# Editing a nanobody against a MafI family immunity protein

A methionine on one helix offered a flexible, greasy side chain beside an acidic patch. It belonged to the target, a bacterial MafI family immunity protein, and the binder was a nanobody.

Target sequence: MITRQDVVNKLISYLGHRISLEELVGWAENVMMEGEFEEHDLPLLRDIVARLGLSDTLAFGLSWEDCRNFLRSLGYDVEVRVTRLASNQ

Starting nanobody: QVQLVESGGGLVQAGGSLRLSCAASGFSISSTIMWWYRQAPGKEREWVAAINAKGRLTWYADSVKGRFTISRDNAKNTVYLQMNSLKPEDTAVYYCNVKLKISVDNSRRYWGQGTQVTVSA

The predicted pose of the binder on its target:
């Protein structure tokens, strides 16, 4: 069962570099093949997952703005913070 | 050898209908996602519809939702696109497509030669 939160968590993992684009696309393809979506959000989640599954093609890549728009449609606002790298960590 | 052959295109007046077929050979569609794309003159190729392996889930581009229906017949190894309420904007070469694994870490997309759909005003 694929929930709204499952899709949100995957997008956050991708944006945070915990998974690669290839891993995100592979996850989306697996969901398209074998997944079940929660019924309440089915059209929204289905459409986002299908779009993610196309993201490894030149015609349909995946931009930061695409990810931001997906998260907004899922009920999340996105802020970007930039901090100075002044110390060796 | 992987091969996809589209058919069923033609000339139709706006408001009309066409049914496209995509016959696959060299692999079984029963375990694959199948996709329809189109390319209008002077434009980039765009996605139209997708269907999962068992046919329970379908996806459509916003521009065709409610007018087009993708389906599959795994026994015939064939995918269909029923196009209703056609508009001149639907004029394009229509392609079916599959993405298949060629190794553990690599996949390849395969395209048919396409079938022309022309919708006159």
């Amino acid at each position: 069962m694929i929930t709204r939160q499952d899709v949100v968590n995957k997008l956050i993992s991708y944006l945070g570099h915990r998974i690669s684009l290839e891993e995100l696309v592979g996850w989306a393809e697996n969901v398209m093949m074998e997944g079940e979506f929660e019924e309440h959000d089915l059209p929204l989640l289905r459409d986002i997952v299908a779009r993610l599954g196309l993201s490894d093609t030149l015609a349909f890549g995946l931009s930061w703005e695409d990810c931001r728009n997906f998260l907004r449609s899922l009920g999340y606002d996105v802020e970007v913070r930039v901090t100075r790298l002044a110390s060796n960590q | 050898q992987v091969q996809l052959v589209e058919s069923g295109g033609g000339l139709v007046q706006a408001g009309g209908s066409l049914r496209l077929s995509c016959a696959a050979s060299g692999f079984s569609i029963s375990s694959t996602i199948m996709w329809w794309y189109r390319q209008a003159p002077g434009k980039e190729r765009e996605w139209v519809a997708a269907i999962n392996a068992k046919g329970r889930l379908t996806w459509y581009a916003d521009s065709v939702k409610g007018r087009f229906t993708i389906s599959r017949d795994n026994a015939k190894n064939t995918v269909y696109l029923q196009m209703n309420s056609l508009k001149p904007e639907d004029t394009a070469v229509y392609y079916c497509n599959v993405k298949l694994k060629i190794s553990v870490d690599n996949s390849r997309r395969y395209w048919g030669q396409g079938t022309q759909v022309t919708v006159s005003a």

Numbering runs sequentially along each chain, without an antibody scheme. All structures and outcomes here were computed, and none was tested by experiment.

That methionine, Met32, and its neighbour Met33 initially lay against the binder's Ile33. The binder's Trp59 covered target Met32, Arg46 and Ala50, while its Lys99 and Arg109 met the acidic patch, Glu29 and Asp56. Each design edited the running best and was compared with it.

## Design 1

Ser31→Thr and Thr32→Lys changed CDR1 residues that only grazed target Met33. The design ranked about level with the start, which remained the running best. Thr31 still brushed Met33 and Lys32 found no steady partner, suggesting that these peripheral positions contributed little.

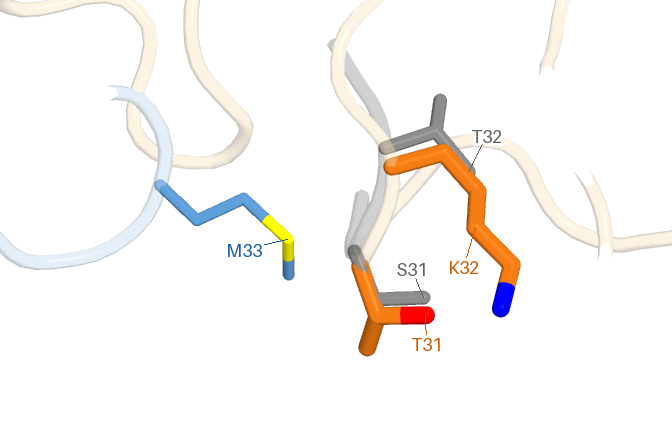
Ser31→Thr and Thr32→Lys beside target Met33, with old side chains gray, new ones orange and target residues blue. Dashes in these pictures mark polar contacts in a single prediction; the text counts only contacts that most of the models share.

## Design 2

Asn52→Trp replaced a CDR2 residue hydrogen-bonded to the backbone of target Met32, and Lys99→Leu removed CDR3 salt bridges to target Glu29 and Asp56. The pair ranked lower and was dropped. No reliable pose emerged; losing polar partners for the target at either position could have been responsible.

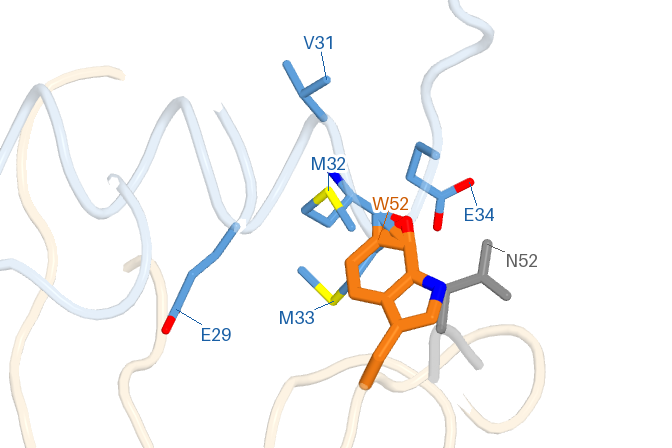
Asn52→Trp with target Glu29, Met32 and Met33.

## Design 3

Ala53→Pro altered a CDR2 residue resting on target Met33, while Lys99→His replaced the same salt-bridging lysine. Ranking higher, this became the running best. Pro53 kept the Met33 contact, and His99 packed against and hydrogen-bonded to target Glu29. Proline may have stiffened the loop, or histidine may have suited Glu29, but their contributions could not be separated.

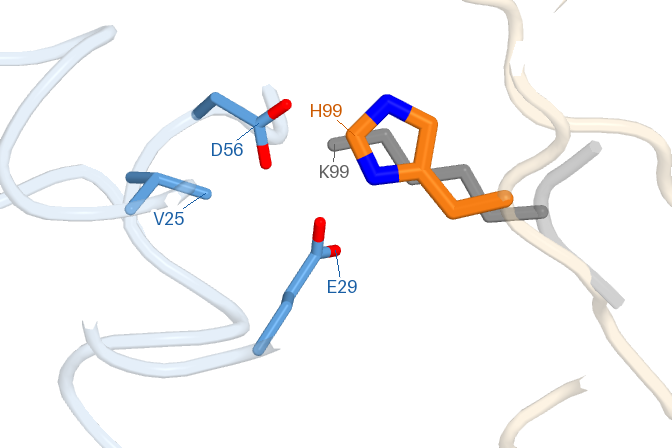
Lys99→His with target Val25, Glu29 and Asp56.

## Design 4

Ser31→Pro and Asn52→Leu changed residues that now only skimmed the target's methionines. The result ranked far lower and was discarded. Its placement was uncertain, and such light contacts hardly explained the drop. Proline may have distorted CDR1, or position 52 may have needed a small polar residue.

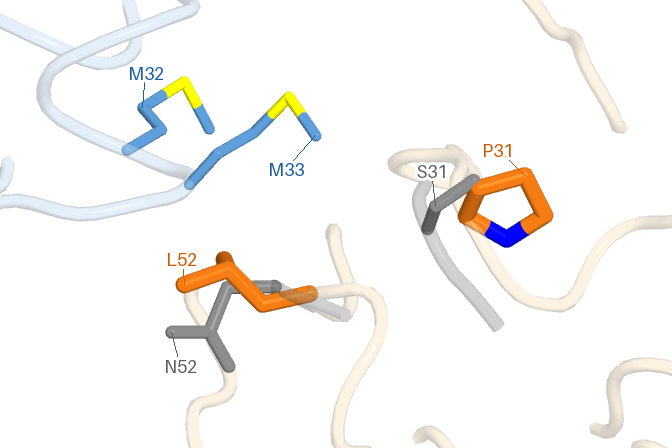
Asn52→Leu and Ser31→Pro near target Met32 and Met33.

## Design 5

Pro53→Ala restored the original residue against target Met33, and Asn106→Asp changed a CDR3 residue with no steady contact. This design ranked lower, so Pro53 and Asn106 stayed. The model could not settle on a pose. A looser CDR2 or added negative charge near an acidic surface were both plausible causes.

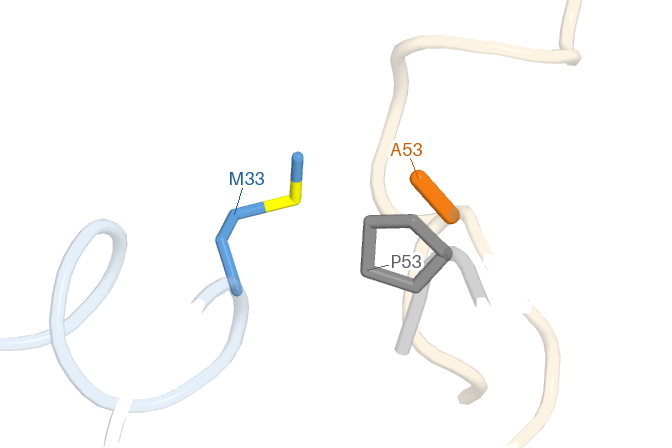
Pro53→Ala beside target Met33.

## Design 6

Ser31→Thr revisited the fringe of target Met33. Arg109→Asp replaced a CDR3 arginine that formed salt bridges with target Glu29 and Asp56, hydrogen-bonded to the Gly53 backbone and lay against Thr57. The design ranked far lower and was rejected, with no dependable pose. Thr31 had been tolerated in design 1, so suspicion fell on placing an acid among acids.

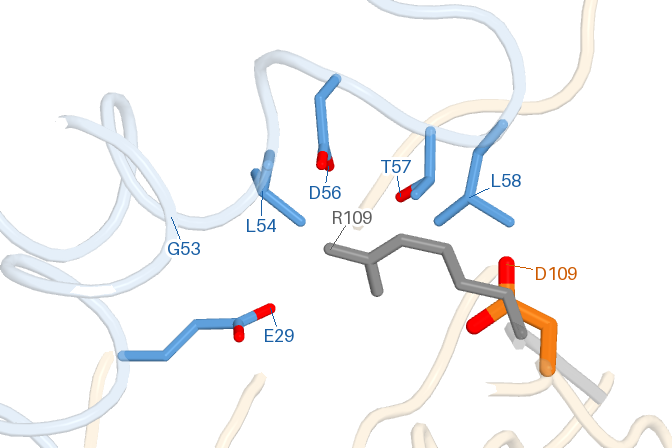
Arg109→Asp with target Glu29, Gly53, Asp56 and Thr57.

## Design 7

Ala50→Tyr enlarged a CDR2 residue that scarcely reached target Met32, and Arg109→Asn put a neutral side chain at the acidic patch. These edits ranked far lower and were not kept. The pose was unresolved. Asparagine lacked arginine's reach and charge, although crowding by tyrosine may also have mattered.

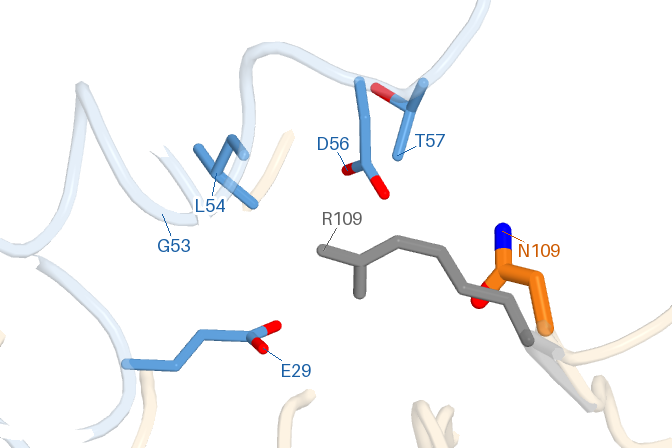
Arg109→Asn laid onto the earlier design's pose, with target Glu29, Gly53, Asp56 and Thr57.

## Design 8

Trp35→Tyr changed a CDR1 residue lying against target Met32 and Leu54, while Pro53→Leu changed a contact with target Met33. The design ranked lower, leaving the running best in place. No trustworthy pose was found. A hydroxyl may have been unwelcome on this nonpolar surface, or CDR2 may have missed proline's rigidity.

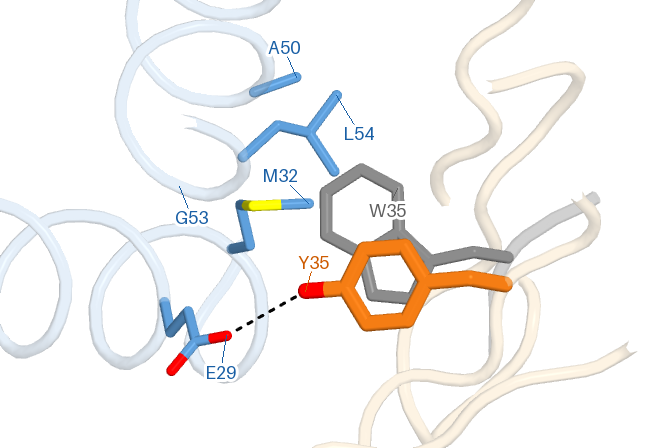
Trp35→Tyr with target Met32, Ala50 and Leu54.

## Design 9

Ile33→Leu reshaped a CDR1 side chain touching target Glu29, Met32 and Met33. Thr58→Pro changed a CDR2 residue barely reaching target Arg46. Together they ranked higher and were carried forward.

Leu33 stayed on both methionines. The backbones of binder Pro58 and Leu57 now hydrogen-bonded to target Arg46, Leu57 also packed against it, and binder Trp35 reached target Ala50. Proline may have held this stretch in a useful shape, though leucine could have shared the credit.

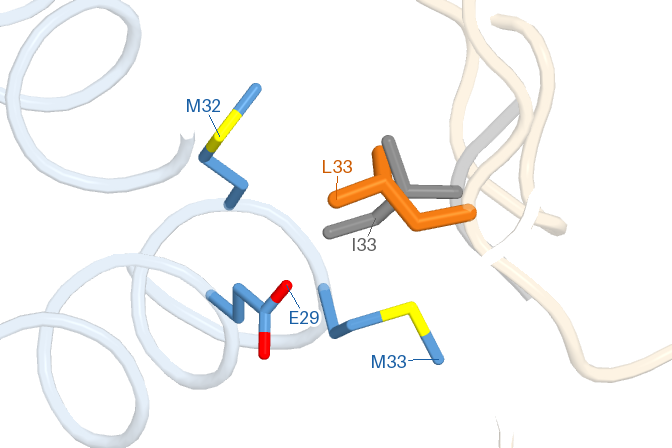
Ile33→Leu with target Glu29, Met32 and Met33.

## Design 10

Trp35→Arg replaced the ring covering target Met32, Ala50 and Leu54, and Ala50→Phe enlarged the binder's light contact with Met32. The combination ranked far lower and was abandoned.

Arg35 formed a salt bridge with target Glu29, and Phe50 packed against target Met32 and Ala50. However, binder Leu57 and Trp59 lost their hydrogen bonds to target Arg46. The new side chains probably displaced CDR2, costing more than they added.

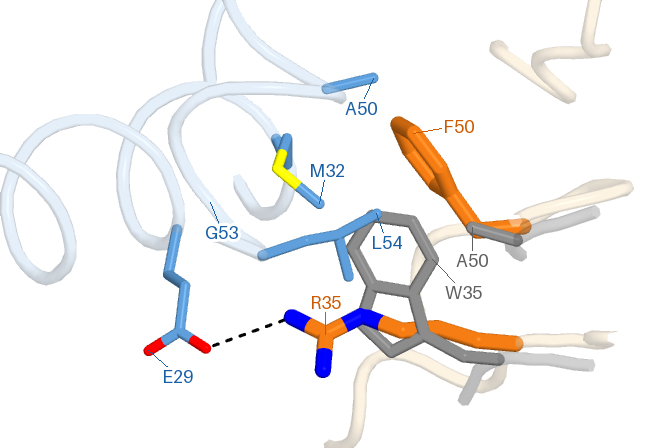
Trp35→Arg and Ala50→Phe with target Glu29, Met32, Ala50 and Leu54.

## Design 11

Trp35→Phe shrank that same ring, and Leu57→Ala shortened a side chain resting on target Arg46. This pair ranked higher and became the running best.

Phe35 touched target Leu54, and Ala57 retained the backbone hydrogen bond to Arg46, which needed no long side chain. Binder framework Tyr37 left target Leu54 and Phe60 to pack against and hydrogen-bond to Thr57, while binder Arg45 lost target Ala59. Reduced bulk may have let the nanobody settle differently.

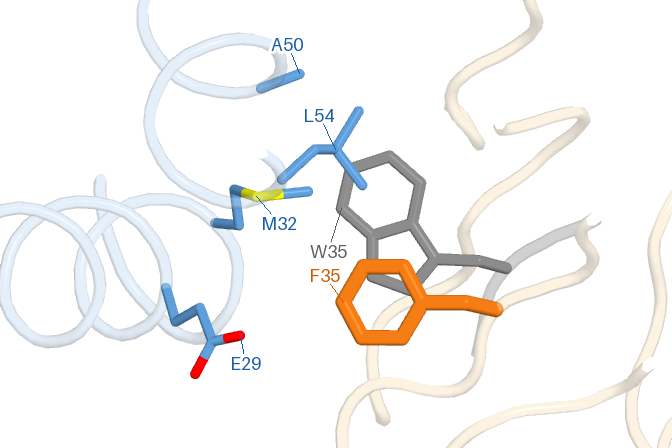
Trp35→Phe with target Met32, Ala50 and Leu54.

## Design 12

Leu33→Trp enlarged a residue now touching target Glu29 and both methionines, while Ala57→Gln lengthened the one whose backbone met target Arg46. The design ranked far lower and was set aside without a credible pose. Position 57 had previously accommodated leucine, making crowding by Trp33 the likelier, though unproven, explanation.

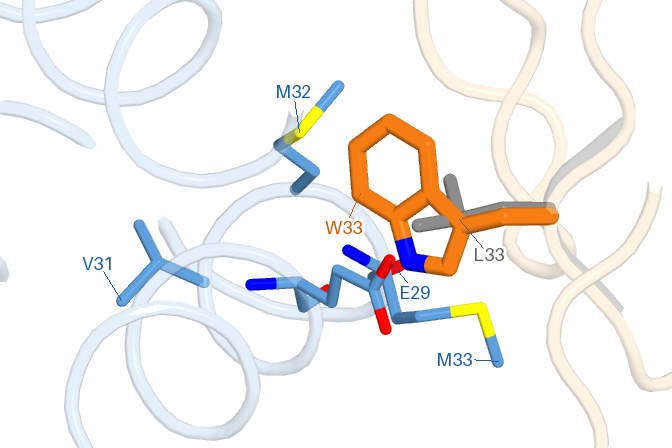
Leu33→Trp laid onto the earlier design's pose, with target Glu29, Met32 and Met33.

## Design 13

Thr32→Lys again changed a marginal contact with target Met33, and Asn106→Ser changed a residue without a steady partner. The result ranked higher, and both edits joined the running best. Lys32 made no lasting contact and Ser106 merely brushed target Glu22, so the contacts did not explain the gain.

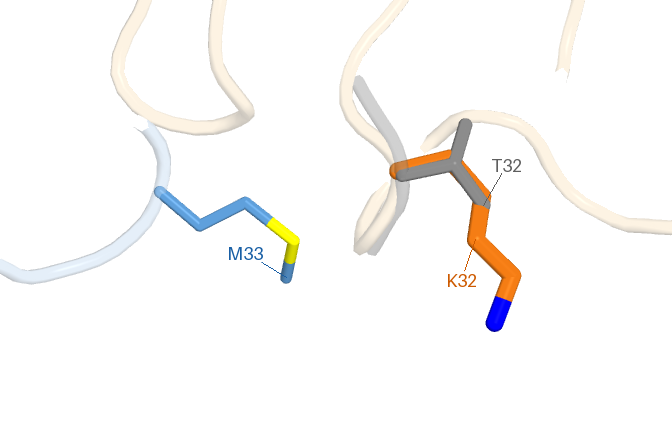
Thr32→Lys near target Met33.

## Design 14

Pro53→Asp put an acid against target Met33, and Arg109→Asp reversed the charge facing target Glu29 and Asp56. Ranked far lower, the design was discarded. It had no reliable pose, echoing design 6 and again suggesting repulsion, although the loss of proline complicated the comparison.

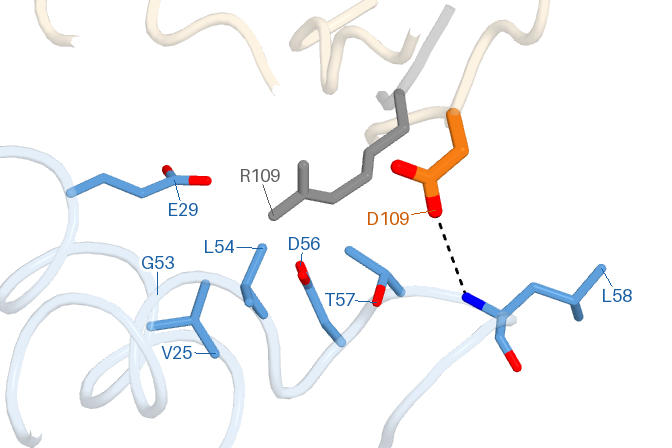
Arg109→Asp with target Glu29, Gly53, Asp56 and Thr57.

## Design 15

Ser107→Asp changed a CDR3 residue grazing target Glu22, while Arg109→Lys kept a positive charge at the acidic patch. This too ranked far lower and was dropped. The pose was uncertain. Lysine may have been unable to match arginine's broad, planar hydrogen-bonding group, but Asp107 could also have been repelled by Glu22.

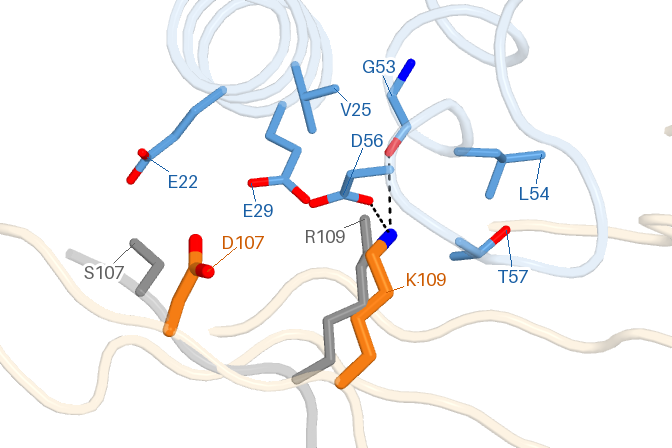
Arg109→Lys and Ser107→Asp with target Glu22, Glu29 and Asp56.

## Design 16

Phe35→Leu replaced a ring now lightly touching target Glu29 and Met32, and Pro58→Ile changed a residue just reaching target Arg46. The edits ranked far lower and were rejected. No pose could be trusted, and those slight contacts explained little. Either original residue may have supported the binder's own shape.

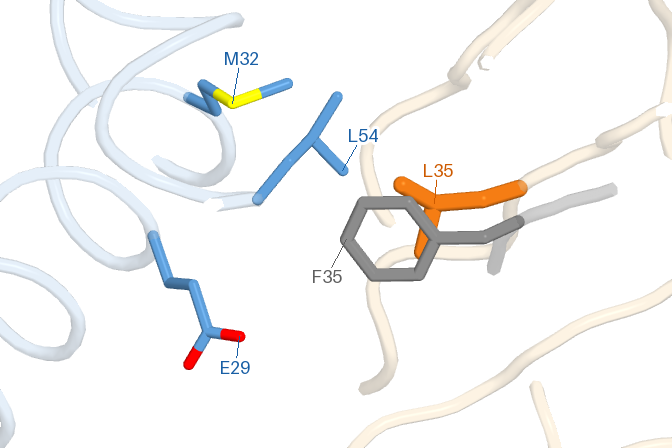
Phe35→Leu with target Glu29, Met32 and Leu54.

## Design 17

Pro53→Ser changed the residue on target Met33, and Arg109→Glu exchanged the partner of target Glu29 and Asp56 for a longer acid than aspartate. The running best stood, as this design ranked far lower. With no settled pose to inspect, charge repulsion remained a likely cause, perhaps compounded by a looser CDR2.

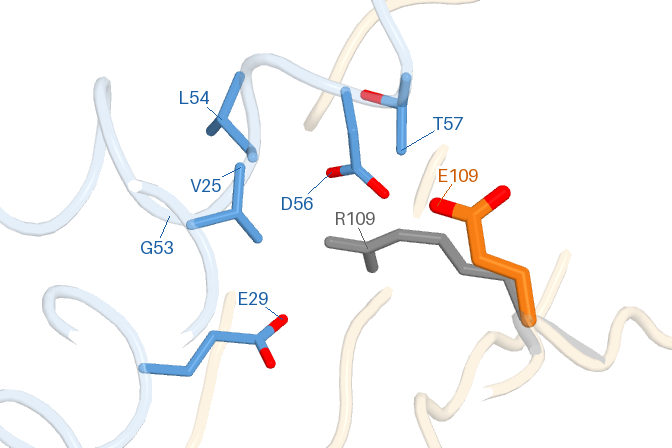
Arg109→Glu laid onto the earlier design's pose, with target Glu29, Asp56 and Thr57.

## Design 18

Pro53→Asn and Ser107→Asp revisited the contacts with target Met33 and Glu22, respectively. The pair ranked far lower and was not retained. Asn53 still touched Met33, but Asp107 had no steady partner. Binder Tyr37 lost target Thr57 and, along with binder Trp47, moved onto target Phe60. Either edit might have shifted the nanobody into this less favorable arrangement.

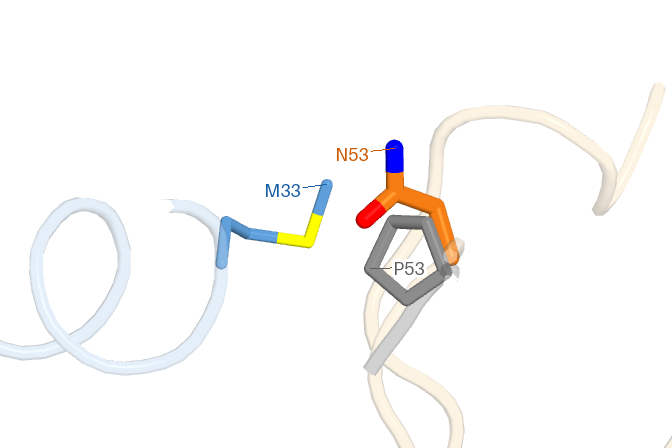
Pro53→Asn beside target Met33.

## What the predictions favor

Design 13 was the best overall, ranking far higher than the start with a confidently predicted interface. It carried Thr32→Lys, Ile33→Leu, Trp35→Phe, Ala53→Pro, Leu57→Ala, Thr58→Pro, Lys99→His and Asn106→Ser.

Final nanobody: QVQLVESGGGLVQAGGSLRLSCAASGFSISSKLMFWYRQAPGKEREWVAAINPKGRAPWYADSVKGRFTISRDNAKNTVYLQMNSLKPEDTAVYYCNVHLKISVDSSRRYWGQGTQVTVSA

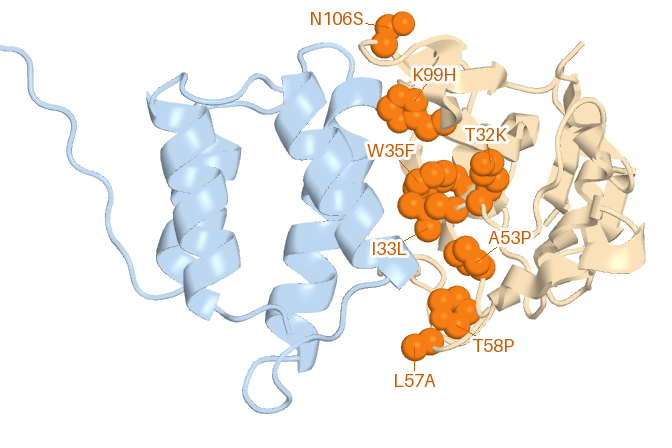
The final complex, with the target pale blue, the binder pale orange and side chains that differ from the start shown as orange spheres.

Because edits came in pairs, individual preferences remained inferences. At target Glu29 and Asp56, the predictions favored binder Arg109, supported by His99 on Glu29. Every design that replaced this arginine ranked far lower, even with lysine.

Target Met32 and Met33 suited compact nonpolar partners, binder Leu33 and Pro53, with Asn52 hydrogen-bonding to the Met32 backbone. Binder Trp59 supplied broad aromatic cover over target Met32, Arg46 and Ala50, while the backbone of Ala57, beside Pro58, engaged Arg46. Binder position 35 fared best as phenylalanine. In the framework, Trp47 covered target Leu54, and Tyr37 and Trp111 met target Thr57.

The predictions argued against new acids in CDR3, large aromatics at binder positions 33, 50 and 52, and removal of either CDR2 proline. They favored an arginine anchored in the acidic patch, with closely fitting nonpolar side chains around the methionines.